The target is DNA-directed RNA polymerase subunit Rpo5, from Archaea.

Target sequence: MVDVLVHEMVPTHEILGEKEVEELLDRFNVTTVQLPIILDTDPAIKGLEARIGDVVKITRSSPDVGTSFAFRVVTEL

Starting minibinder sequence: SSYKEYERIRQAGGVDPREARFAAMMVVEILRENGISIRSPSEEELIDMALEELDIPDPSRRQRNQVRQQVREVVAENQ

A model of the two together, with the target as the first chain:
């Protein structure tokens, strides 16, 4: 039904666990300071009780590729 | 804090090379997860995807060139 497809997919945000972060950083040979940032005040993560230094995985739909994802480090001004 | 340095680099019209490399690597991973060959998108499309990962909607010429360099290196490493 077309109605089932009407909702635009809002990107989902989830906090990665310590092991997941370690694997991410090792896999891509980066530290968290080399990740793009998301501010701790960002409304998208407000309900997650994110802390400074947490890594957030963002999952979203892309018309060009289907499902895509990004990683951000929670930072404060 | 890292936010101030992040902001300084972006305001100067640049991108941290390690961040740009990470974005390029994320593009490759996204394509792989969706079953898309890294040869299917054009180089310009790969650069656009990497810029999206970096949250740079209106890149300077310098930013685009820095990202291009990292995309080329990462693609070569994954062939």
């Amino acid at each position: 039904m077309v109605d089932v497809l009407v909702h635009e997919m809002v990107p989902t945000h989830e906090i990665l666990g310590e092991k997941e972060v370690e694997e991410l950083l090792d896999r891509f040979n980066v530290t968290t300071v080399q990740l793009p940032i998301i501010l701790d005040t960002d409304p998208a993560i407000k309900g997650l009780e994110a802390r400074i230094g947490d890594v957030v995985k963002i999952t979203r739909s892309s018309p060009d590729v289907g499902t895509s994802f990004a990683f951000r480090v929670v930072t404060e001004l | 804090s890292s936010y101030k340095e992040y902001e300084r680099i972006r305001q100067a019209g640049g991108v941290d090379p390690r961040e740009a490399r990470f974005a390029a690597m994320m593009v490759v991973e996204i394509l792989r997860e969706n079953g898309i060959s890294i040869r299917s998108p054009s180089e310009e499309e790969l650069i656009d995807m990497a810029l999206e990962e970096l949250d740079i909607p209106d890149p300077s010429r310098r930013q685009r060139n820095q990202v291009r360099q990292q995309v080329r290196e990462v693609v070569a490493e994954n062939q």

Every structure and outcome here is a computer prediction, not a laboratory measurement.

Q: What does I30→K, in the binder's second helix, do to the starting design?

A: It is expected to hurt badly. I30 rests against the target's strand residues S68 and F69, and with lysine there the binder cannot be placed reliably. Burying a charge is the likely problem. The starting design remains the baseline, the best so far and the parent of the next mutant.

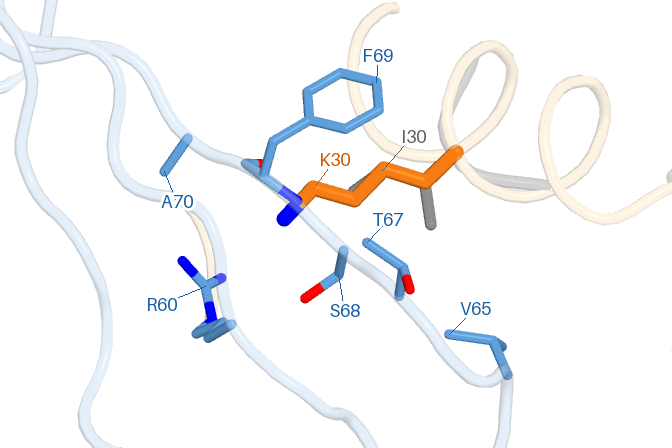
I30→K laid onto the baseline pose, with the old side chain gray, the new one orange and target residues, including S68 and F69, blue. Only one of the repeated predictions is pictured each time, with dashes for its possible hydrogen bonds; the description keeps to bonds found in a majority of the models.

Q: How does F22→L fare in the same helix?

A: This substitution is expected to hurt a great deal. F22 nestles among target L24, F28, V30, L35 and F71, while the mutant has no dependable pose. Leucine is hydrophobic too, but may lack the size and shape to fill this patch.

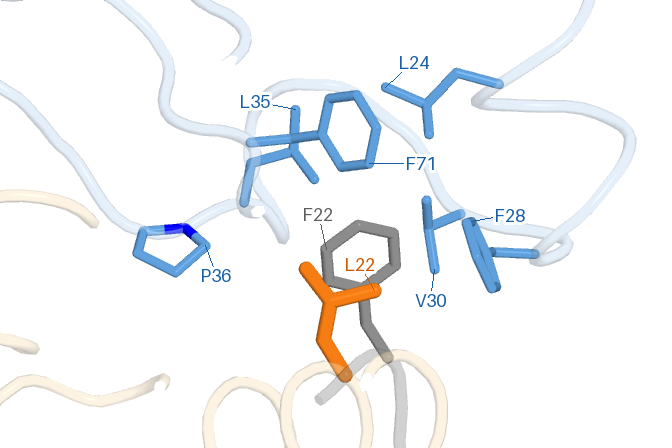
F22→L among target L24, F28, V30, L35 and F71.

Q: What about an aromatic ring at binder position 30, with I30→Y?

A: Expect it to hurt severely. Isoleucine's fit against target S68 and F69 gives way to an uncertain placement of the binder. Both tyrosine and lysine are longer and have polar ends, which suggests a site suited to compact, nonpolar side chains.

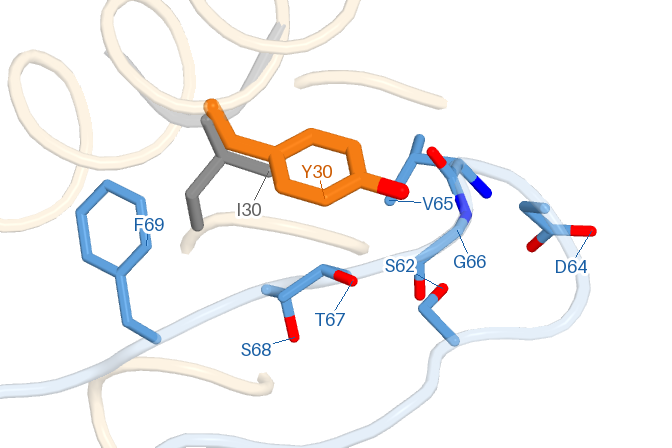
I30→Y overlaid on the baseline pose, near target V65, T67, S68 and F69.

Q: Does R18→W, also in helix 2, change anything?

A: It is expected to make little difference, so the baseline stands. Tryptophan leans on target Q34 just as arginine does. Elsewhere, binder E29 picks up target F28 while binder E19 lets go of Q34, with no apparent net benefit.

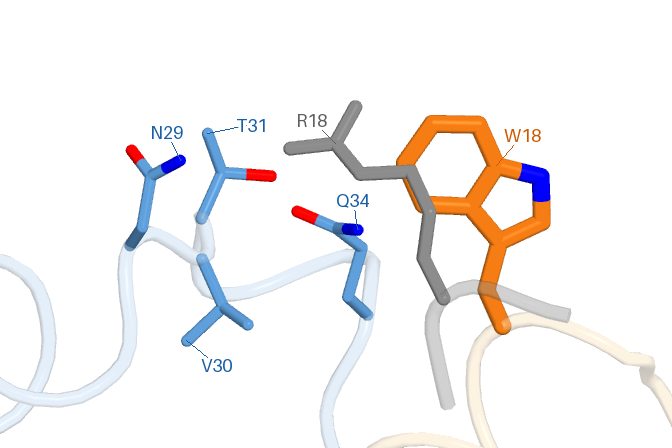
R18→W beside target N29, V30, T31 and Q34.

Q: What happens when E52→R reverses a charge in the binder's third helix?

A: The reversal is expected to hurt. E52 only grazes target R60 and R72, and the arginine grazes R72 alone. Binder E29 and E19 change contacts as in the previous, neutral mutant, so a likelier cause is the positive charge placed near two target arginines.

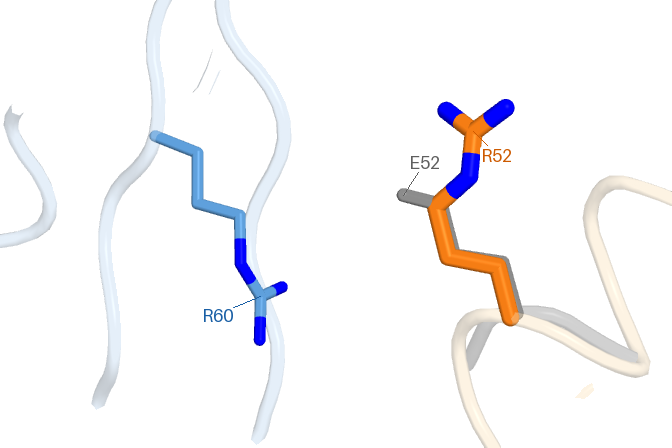
E52→R near target R60.

Q: How does E33→L play out in helix 2?

A: It is expected to help, and the mutant becomes the baseline. Both side chains lie against target F69. The partner is unchanged, but its aromatic ring probably suits a hydrocarbon neighbor better than a carboxylate that prefers water.

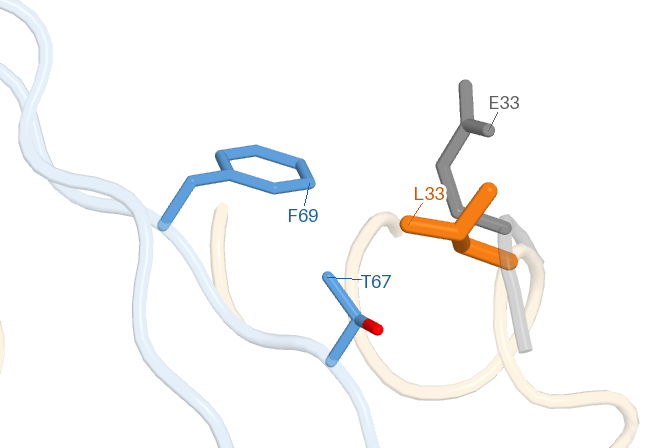
E33→L next to target T67 and F69.

Q: With L33 in place, what does E52→P do?

A: Proline is expected to hurt considerably. In this baseline, E52 forms a salt bridge with target R60, whereas proline only brushes target R60 and R72. Besides removing the charge, it may distort helix 3, since proline cannot donate a backbone hydrogen bond.

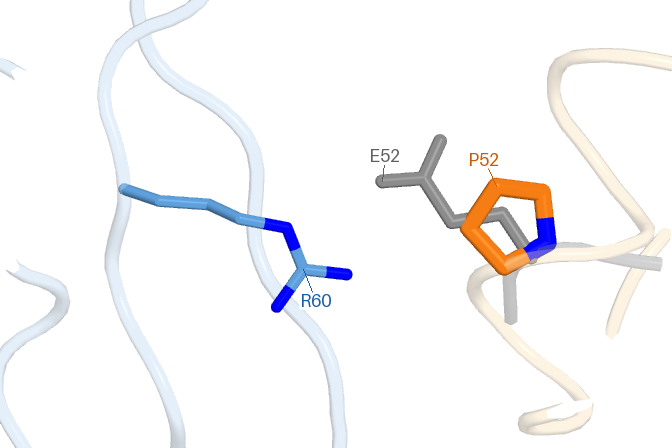
E52→P shown with target R60.

Q: And E53→N, one position along?

A: This one is expected to help, and it joins L33 in the baseline. Asparagine gives up glutamate's salt bridge with target R60, but keeps the contact with target A70 and the backbone hydrogen bond to target R72. It also adds a hydrogen bond to the backbone of target F69, which plausibly outweighs the lost charge pair.

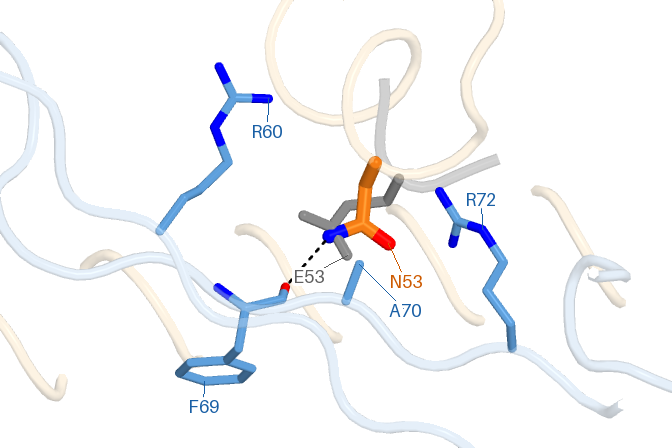
E53→N with target R60, F69, A70 and R72.

Q: What comes of I36→F, in the loop after helix 2?

A: The expected effect is neutral, and isoleucine stays. I36 sits against target V65, which the larger ring only skims. Binder R32 also ceases to be close to the like-charged target R27, so a small loss and a small gain may cancel.

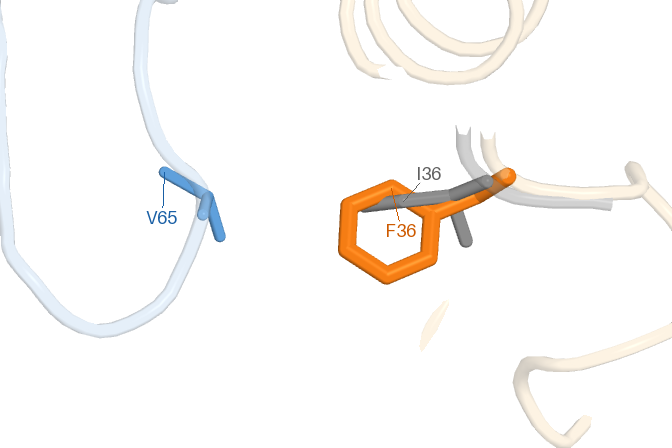
I36→F beside target V65.

Q: How does the binder respond to F22→D?

A: Aspartate is expected to hurt badly. Phenylalanine contacts target F28, V30, L35 and F71 in this baseline, and no trustworthy pose emerges without it. Like leucine, aspartate removes the ring, and its charge probably adds a further cost in such oily surroundings.

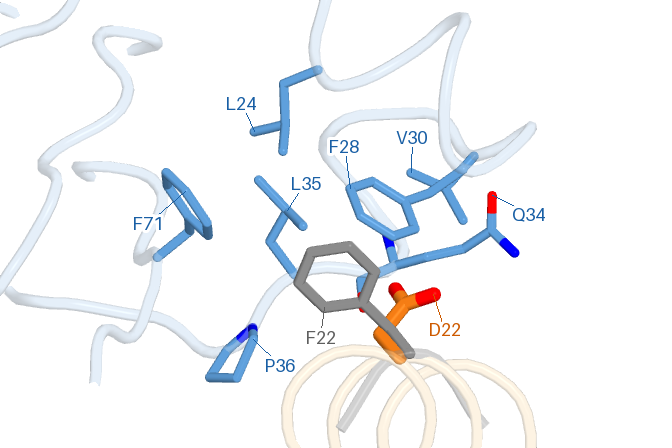
F22→D superimposed on the baseline pose, among target F28, V30, L35 and F71.

Q: What does M49→W do in helix 3?

A: Little change is expected, and M49 is retained. Methionine touches target V65, and tryptophan reaches target D64 as well. Binder I30 also gains a contact with V65, and binder N34 a hydrogen bond to its backbone. The contacts do not explain why these additions bring no benefit.

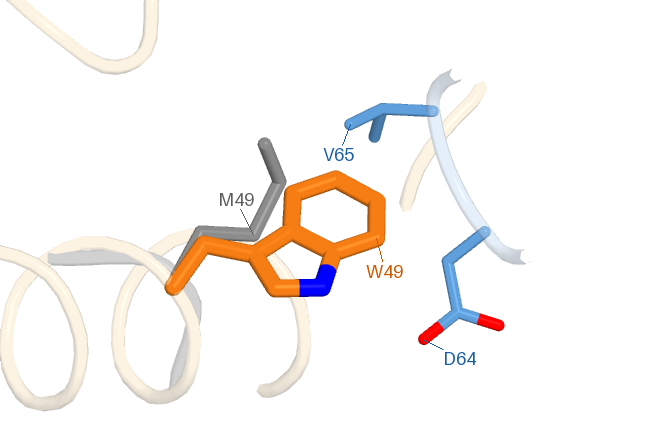
M49→W alongside target D64 and V65.

Q: What if binder position 33 changes again, with L33→M?

A: That is expected to be an even trade, so leucine stays. Methionine lies against target F69 as leucine does, consistent with a position that cares more about nonpolar character than exact shape.

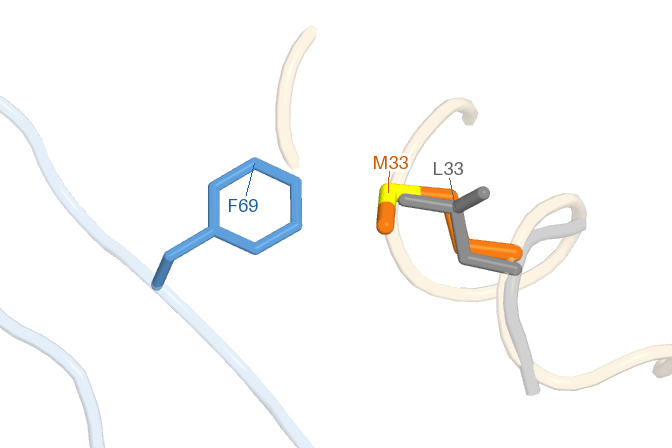
L33→M next to target F69.

Q: How does E52→P fare now that its neighbor is N53?

A: Once more it is expected to hurt greatly. The salt bridge with target R60 is replaced by a backbone hydrogen bond to that residue. Binder Y6 loses target P36, and binder E29 and L33 both lose target F69. Such distant losses suggest that proline shifts how the helices sit on the target.

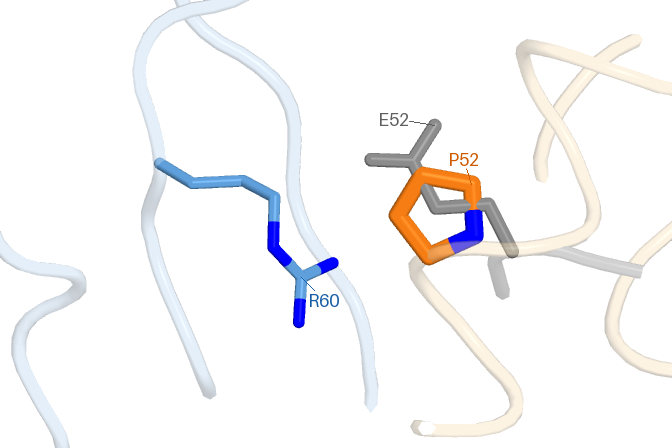
E52→P in the N53 baseline, with target R60.

Q: What is the effect of Y6→M, in the binder's first helix?

A: It is expected to help, and M6 is carried forward with L33 and N53. Tyrosine presses on target P36 and I37, while methionine makes only glancing contact with target V33, L35, P36 and I37. Meanwhile binder E7 gains target L77, binder F22 gains target P36, and binder Y3 loses target L39. A slimmer, flexible side chain may let its neighbors settle better, though its own contacts do not explain the gain.

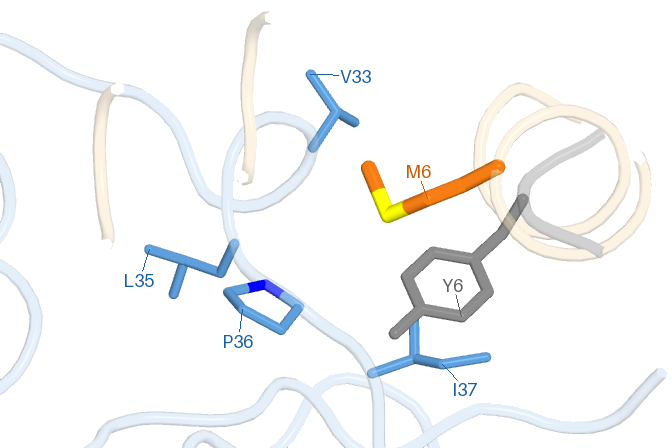
Y6→M near target V33, L35, P36 and I37.

Q: What about E7→Y next door?

A: It is expected neither to help nor to hurt, leaving the baseline as it is. Tyrosine keeps glutamate's contact with target L77 and adds target I37, but the extra nonpolar contact seems to count for little here.

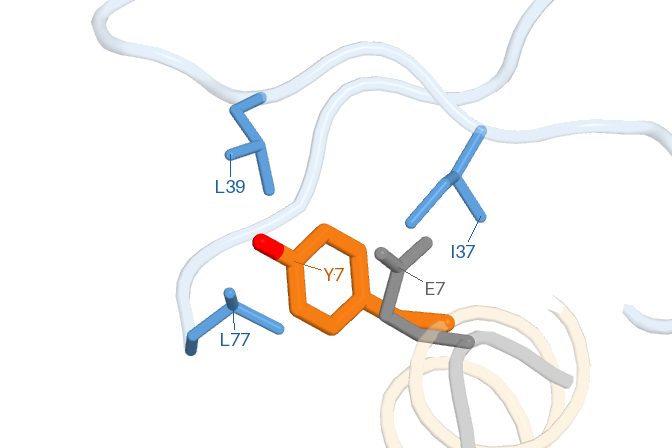
E7→Y with target I37, L39 and L77.

Q: How does N34→F turn out, near the end of helix 2?

A: The substitution is expected to hurt severely. N34 tucks against target V65 and G66 and hydrogen bonds to the backbone of target T67, whereas the mutant cannot be positioned with any certainty. A phenylalanine side chain cannot make that bond and may also be too bulky.

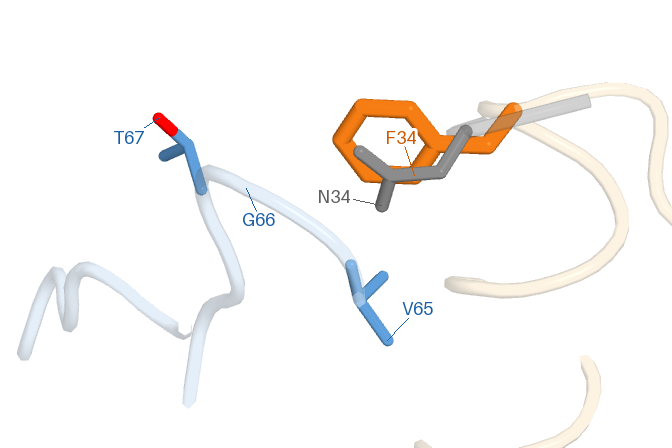
N34→F beside target V65, G66 and T67.

Q: What does E19→Y do, earlier in that helix?

A: No real change is expected, and E19 stays. Glutamate contacts target P36, and tyrosine extends this to target Q34 and L35. In the binder's first helix, Y3 trades target T75 for L39, M6 gains target I37, and E7 loses target L77. The gains and losses appear to balance.

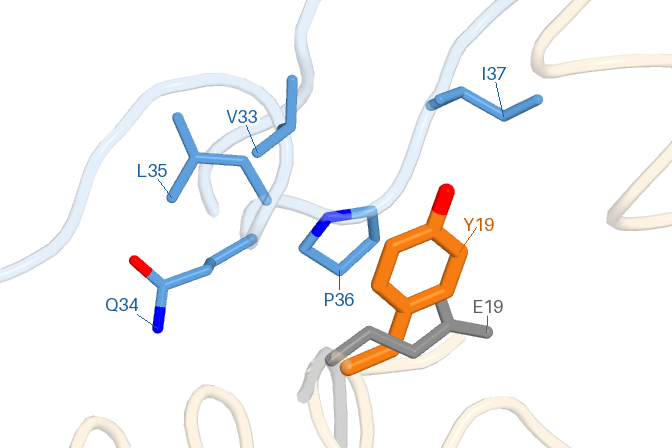
E19→Y near target Q34, L35 and P36.

The best design overall carries Y6→M, E33→L and E53→N, which together are expected to help greatly relative to the start. Its interface is predicted with confidence.

Final sequence: SSYKEMERIRQAGGVDPREARFAAMMVVEILRLNGISIRSPSEEELIDMALENLDIPDPSRRQRNQVRQQVREVVAENQ

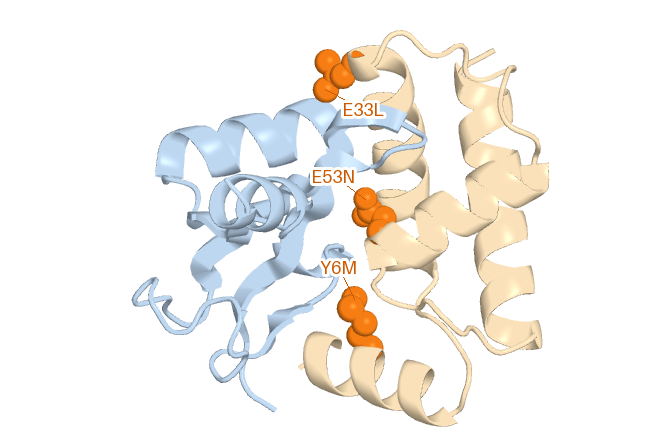
The final complex, with the target pale blue, the binder pale orange and the side chains from Y6→M, E33→L and E53→N as orange spheres.

The predictions favor a binder whose second helix covers Rpo5's hydrophobic surface. That means an aromatic F22 against target F28, V30, L35, P36 and F71, and a compact, nonpolar I30 against target S68 and F69. Leucine or methionine at binder position 33 suits the same F69. Binder Y3, M25 and M26 add packing, and E29 forms a salt bridge with target R27, though no mutant tests these four.

Around this core, the predictions favor asparagines at binder positions 34 and 53, which hydrogen bond to the target's backbone at T67 and F69. They also prefer glutamate at binder position 52, near the target's arginines, and methionine over tyrosine at position 6. Aromatic replacements at binder positions 7, 18, 19, 36 and 49 offer no expected gain. The changes to avoid in the binder are shrinking F22, putting a long, polar-tipped side chain at 30, swapping N34 for a bulky ring, and placing arginine or proline at 52.